# A two-helix minibinder against Vibrio cytochrome c

The surface covered on this Vibrio cytochrome c is mostly helical and comes in two parts. One runs along the N-terminal region of the chain, and the other is a later helix with the loop that follows it. An 89-residue minibinder lies across both.

Target sequence: MKYIPLLLSLLIPSLVQAHSQAVEEAAIEARQNAFTEIEIQLEQTEQIIDEDNTDWENLESLSKALQKHSQTLAVSFPIGSLENSRANADVWSKPEKFNMLMQQMDAGFQQIYQASQEKDAILAEQGVEQANDTCRACHRSYRSRF

Starting binder: SEEEQDRMMEMLIKMIMMFQEMIEMLMKMLQQVREERKKRKKNGGGGPDGEEAEQALQAMEIMLEAMIQFLQAMLEVLYKMLMELQKNQ

At the start, binder helix 1 faces the target from K68 to V75. Helix 2 follows the target from S9 to N33 and also reaches the later helix. Each mutant is compared with the baseline, meaning the best design so far, and all substitutions are in the binder. The structures and binding effects are computed predictions, not experimental results.

## Contacts with the target's H19 and K68

The first mutant combines I62->V and Q69->F, and predicted binding is essentially unchanged. The shorter valine keeps the target's S9 but loses I12. The phenylalanine touches the same target residues as the glutamine, L15 and H19, so its ring finds no new partner. Neither substitution is kept.

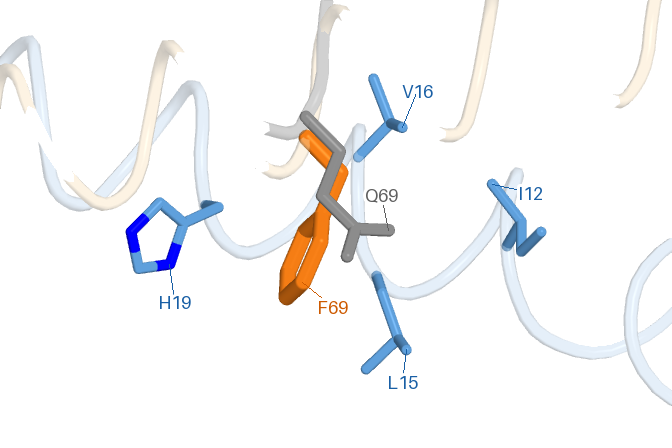
Q69->F beside the target's I12, L15, V16 and H19, with the old side chain gray, the new one orange and target residues blue. In every panel, a dashed line is a polar contact in that particular model; a bond that most other predictions lack is treated as absent in the text.

With M9->F, the predicted effect is strongly positive. Methionine packs against the target's K68, whereas phenylalanine spans both K68 and Q71. A flat, rigid ring probably makes a better partner for the carbon portions of these long polar side chains. Binder Q86 also gains a hydrogen bond to the target's T72. This mutant becomes the baseline.

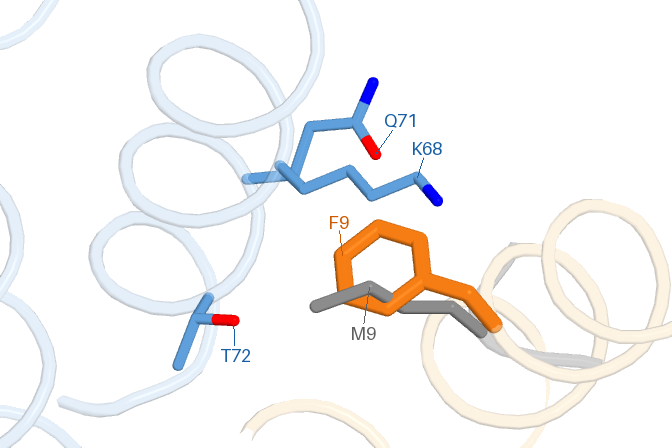
M9->F with the target's K68, Q71 and T72.

F9->H together with E65->Q comes out level in the prediction. Histidine preserves the packing on the target's K68 and Q71 and adds hydrogen bonds to Q71 and the K68 backbone, suggesting that a polar ring can also serve. Glutamine at 65 retains the target's I12 but gives up P13 and V16. The baseline stands.

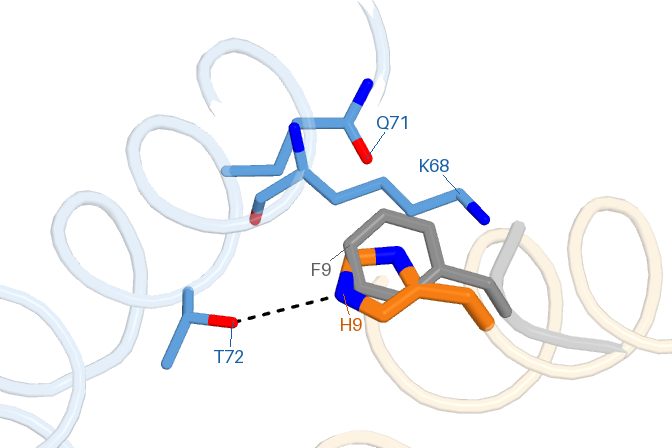
F9->H with the target's K68, Q71 and T72.

Predicted binding is improved by Q58->R plus Q69->I, and both are carried forward. Glutamine 69 packs only on the target's H19 in the baseline, while isoleucine also covers L15 and V16, a natural match for a branched hydrocarbon. Position 58 goes from grazing the target's P5 and S9 to making no steady contact. That points toward the isoleucine, though the pair is not separated.

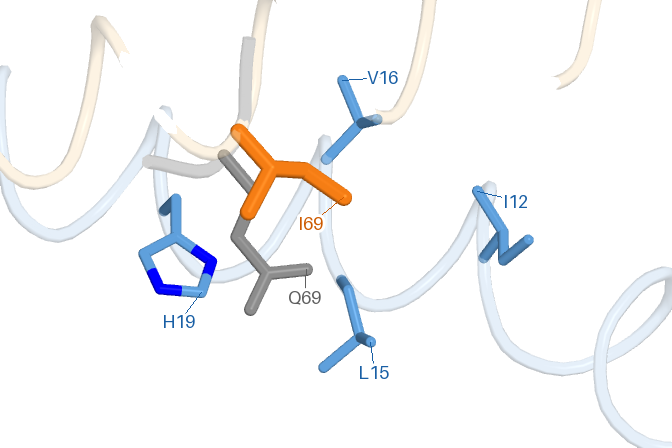
Q69->I among the target's I12, L15, V16 and H19.

## The rim and the patch around the target's V75

Pairing E2->L with L82->T has a neutral predicted effect. Leucine cannot form the salt bridge that E2 makes with the target's K64, and the smaller threonine only brushes the target's T72, where L82 was packed. Neither contact seems essential, and the baseline stays.

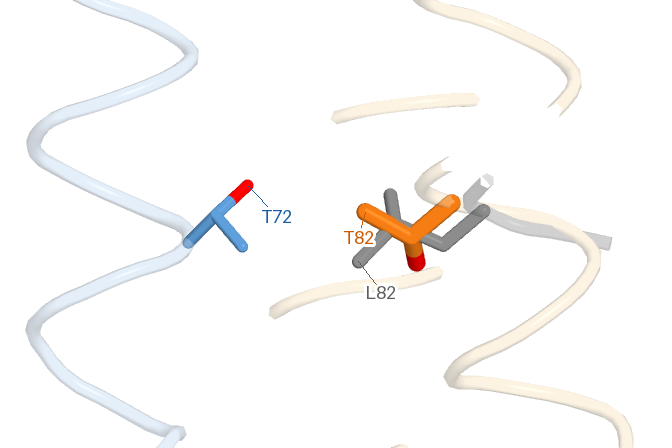
L82->T next to the target's T72.

The mutant with L75->V and Y79->W falls behind in the prediction and is dropped. The valine still packs on the target's V23. Tryptophan extends the tyrosine's contacts with target A26 and A27 to A30, T72, V75 and S76, but loses the hydrogen bond to the target's V75 backbone. Binder L82, M83 and Q86 lose contacts too. The larger ring may unsettle this end of helix 2, although the valine could share responsibility.

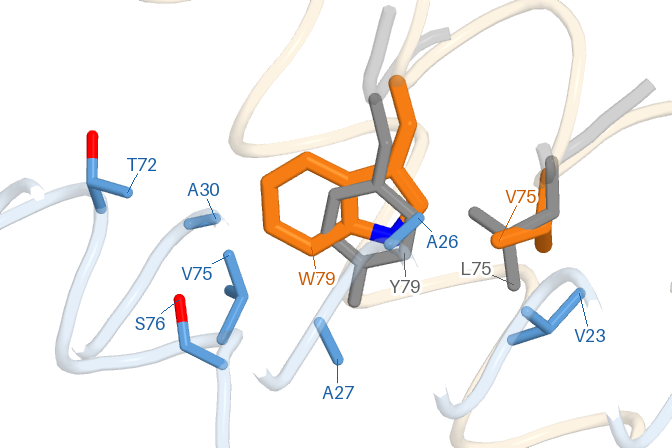
Y79->W and L75->V with the target's V23, A26, A27, A30, T72, V75 and S76.

I13->L with E24->F leaves predicted binding where it was. Leucine takes over the isoleucine's packing on the target's Q71 and V75, as one might expect of an isomer. Phenylalanine settles against the target's I79, which the glutamate hardly reached, but this brings no net gain and the pair is set aside.

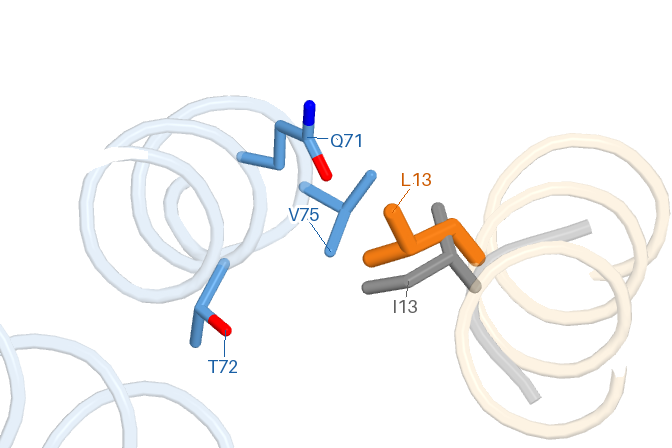
I13->L with the target's Q71, T72 and V75.

For E2->N and E24->D, the prediction again shows no real change. The salt bridge to the target's K64 disappears, as does the faint contact with its I79. Both binder positions look peripheral, and both remain glutamate.

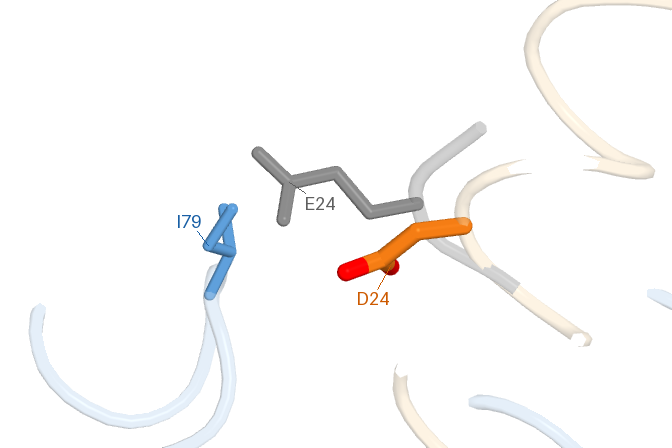
E24->D near the target's I79.

E2->D alone ties with the baseline by the score and is not adopted. Aspartate keeps the charge but is one carbon shorter, and it makes no steady contact with the target's K64. This isolates the salt bridge and suggests it contributes little, as is common for exposed ion pairs.

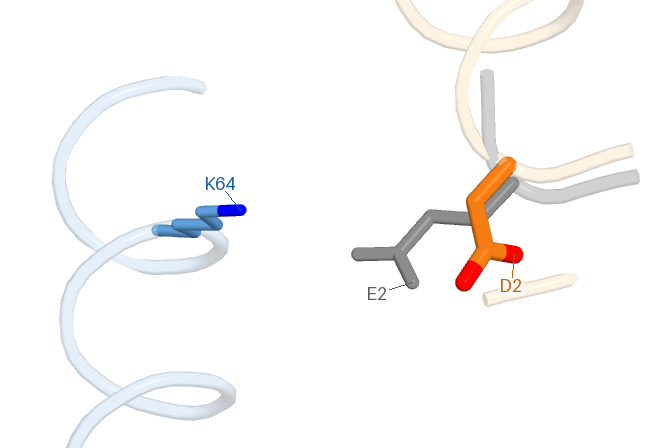
E2->D near the target's K64.

## Helix 2 along the target's I12 to A26

Predicted binding is reduced with E2->W and Q72->W, so neither is kept. Position 2 loses the target's K64, which has been tolerated before. Tryptophan 72 adds the target's V16 to the existing H19, S20 and V23 contacts, while binder E65 loses V16. The bulky indole may be crowding its neighbour, but its effect is not isolated.

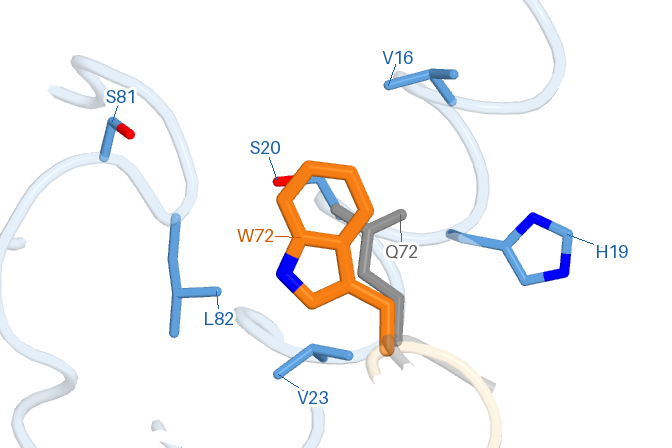
Q72->W with the target's V16, H19, S20, V23, S81 and L82.

F9->M combined with E65->M has a strongly negative predicted effect and is discarded. Methionine 9 keeps the target's K68 but loses Q71, reversing the earlier gain, and binder Q86 loses its hydrogen bonds to the target's H69 and T72. Methionine 65 adds the target's P13 to I12 and V16. Losing the ring is a plausible cause, though position 65 may contribute.

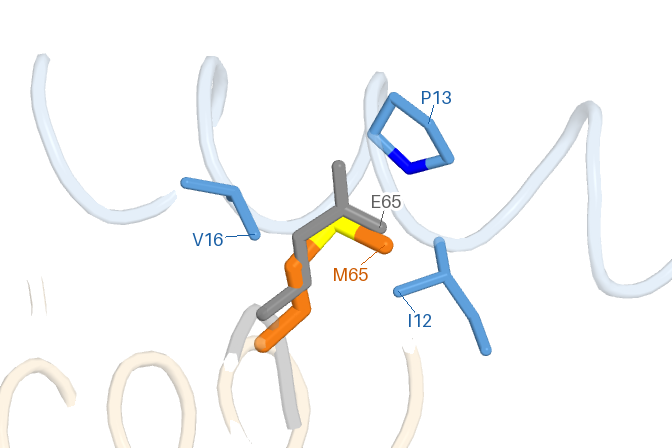
E65->M against the target's I12, P13 and V16.

E76->I comes out ahead in the prediction and joins the baseline. The glutamate only skims the target's A22, V23 and A26, whereas isoleucine packs on A22 and V23. These small nonpolar residues offer nothing to a carboxylate, which probably explains the preference. Nearby, binder Q72 trades packing on the target's S20 for a hydrogen bond to it.

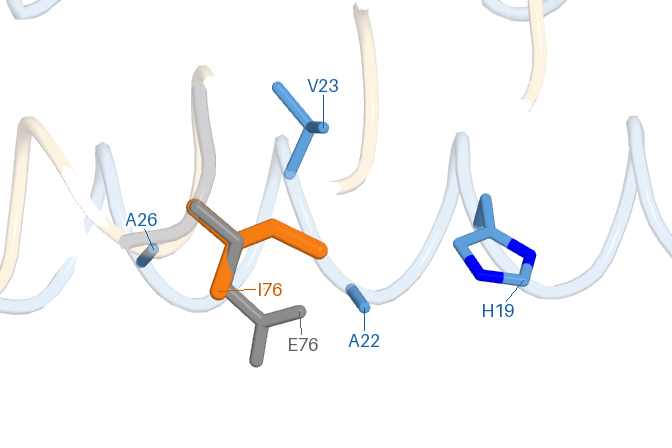
E76->I with the target's H19, A22, V23 and A26.

The mutant carrying E65->M and Q72->T is far inferior by the score and is not kept. The binder's new threonine still touches the target's H19 and V23 but loses the S20 hydrogen bond. Methionine 65 again adds the target's P13. It has now appeared in two large predicted drops, which makes it suspect, but it is never tested alone and its contacts show no obvious fault.

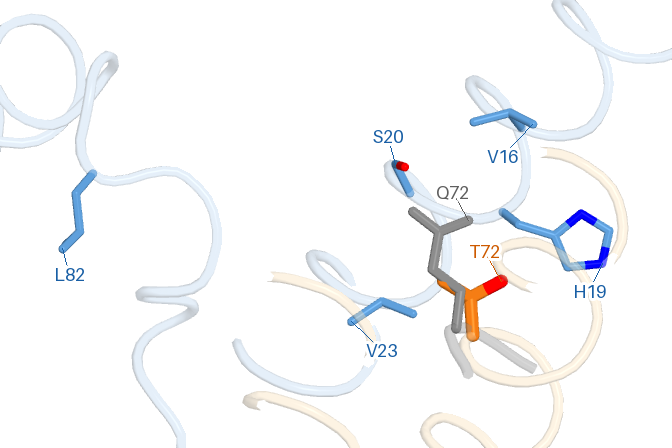
Q72->T with the target's V16, H19, S20, V23 and L82.

On its own, Q72->L leaves predicted binding unchanged. Leucine keeps the target's H19 and V23 and packs on S20 in place of the hydrogen bond. That bond therefore seems dispensable, at least when the side chain still reaches S20. Glutamine stays.

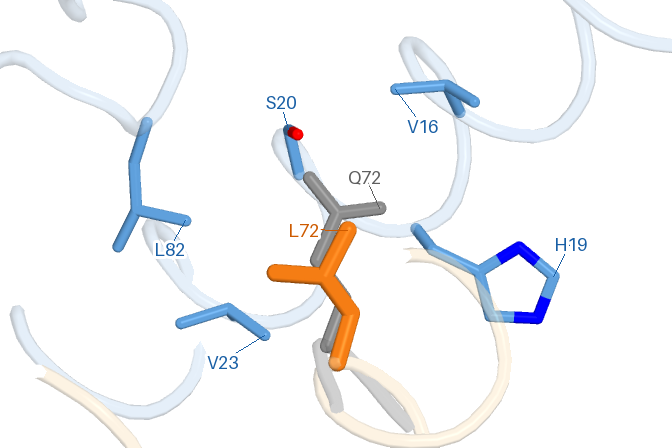
Q72->L with the target's V16, H19, S20, V23 and L82.

The predicted effect of Q72->Y is likewise neutral, and the baseline holds. Tyrosine covers the target's H19, S20 and V23, just as leucine does. An aromatic ring can apparently fit here, and unlike tryptophan this one does not pack on the target's V16.

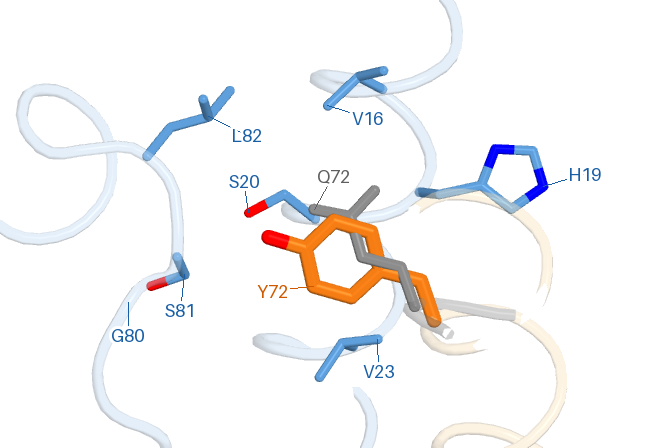
Q72->Y with the target's V16, H19, S20, V23, G80, S81 and L82.

## Along the target's K68 to P78

F9->H with Q20->W draws level in the prediction and is not carried forward. Histidine again packs on and hydrogen-bonds to the target's K68 and Q71. Tryptophan 20 exchanges the glutamine's hydrogen bond to the target's V75 backbone for packing on V23 and P78. This second tie supports the idea that position 9 accepts either ring.

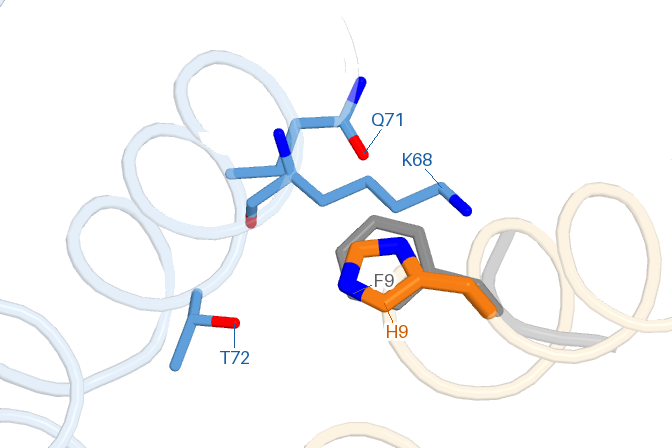
F9->H beside the target's K68, Q71 and T72.

Q86->T makes no appreciable difference to predicted binding, so it is left out. Glutamine hydrogen-bonds to the target's H69 and T72, while the shorter threonine only grazes these and N33. Those bonds may do little more than replace bonds to water.

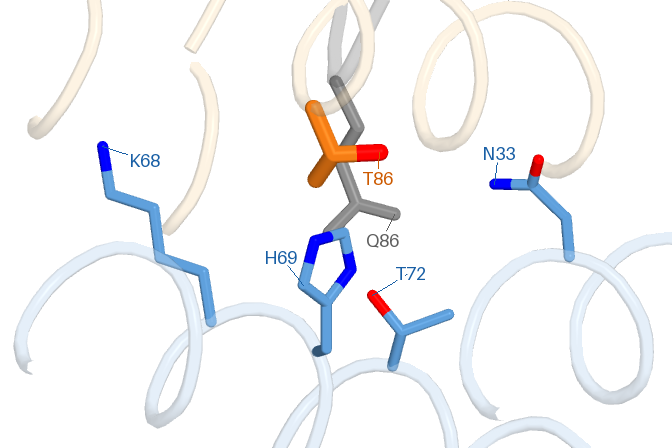
Q86->T with the target's N33, K68, H69 and T72.

Together, L30->V and Q86->V have a positive predicted effect, and both enter the baseline. Position 30 has no steady target contact before or after. Valine 86, like threonine, gives up the hydrogen bonds and only brushes the target's N33, H69 and T72. Farther away, binder I62 gains packing on the target's P5, L8 and S9, while binder M83 loses the target's E29. The binder may sit a little differently, but the local contacts do not explain the gain.

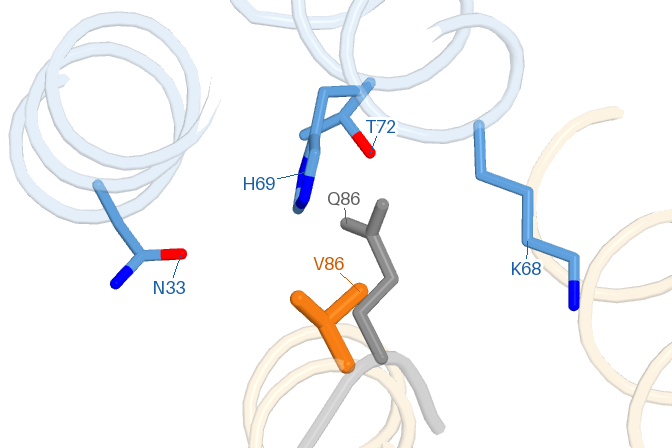
Q86->V with the target's N33, K68, H69 and T72.

With M17->Q and A73->M, predicted binding is about the same. Glutamine 17 loosens the methionine's packing on the target's V75, and position 73 remains barely in touch with the target's H19 despite its longer side chain. Neither substitution is kept.

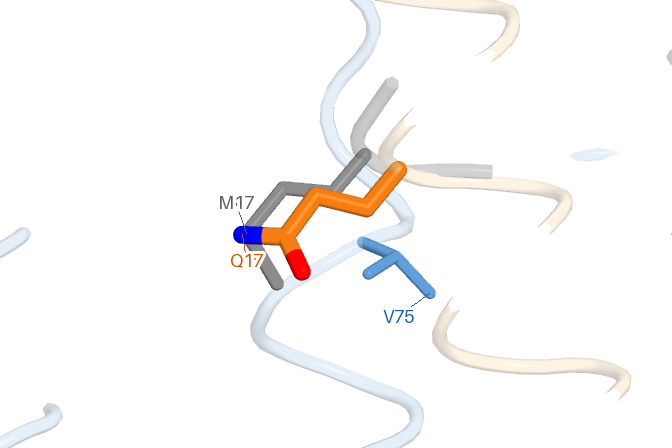
M17->Q next to the target's V75.

## The interface as a whole

The best design carries M9->F, L30->V, Q58->R, Q69->I, E76->I and Q86->V. It comes out far ahead of the start in the prediction, with a confidently modelled interface.

Final binder: SEEEQDRMFEMLIKMIMMFQEMIEMLMKMVQQVREERKKRKKNGGGGPDGEEAEQALRAMEIMLEAMIIFLQAMLIVLYKMLMELVKNQ

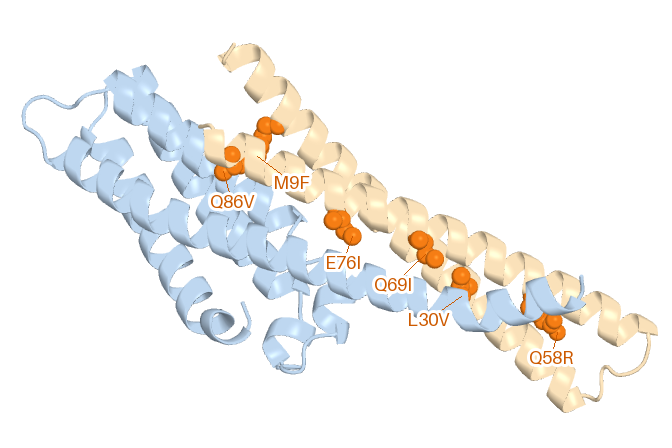
The final complex, with the target pale blue, the binder pale orange and side chains that differ from the start as orange spheres.

The predictions favor a ring at binder position 9, spanning the target's K68 and Q71. Phenylalanine has the clearest support, and histidine appears to be an alternative. Along helix 2 they favor branched nonpolar side chains: isoleucine at 76 against the target's A22 and V23 and, on less direct evidence, at 69 against its L15, V16 and H19.

In the final model, binder I13, I16 and M17 cover the target's V75, and binder Y79 packs on the target's A26, A27 and A30 while hydrogen-bonding to the V75 backbone. Position 72 accepts glutamine, leucine or tyrosine, each of which reaches the target's S20. The salt bridge from position 2 and the hydrogen bonds from 86 appear optional.

The predictions argue against methionine at 9 and glutamate at 76. They also suggest caution with methionine at 65, threonine or tryptophan at 72, and valine at 75 with tryptophan at 79, although these are seen only in double mutants. Overall, they favor side chains that match the local shape and polarity of this surface over ones that simply touch more of it.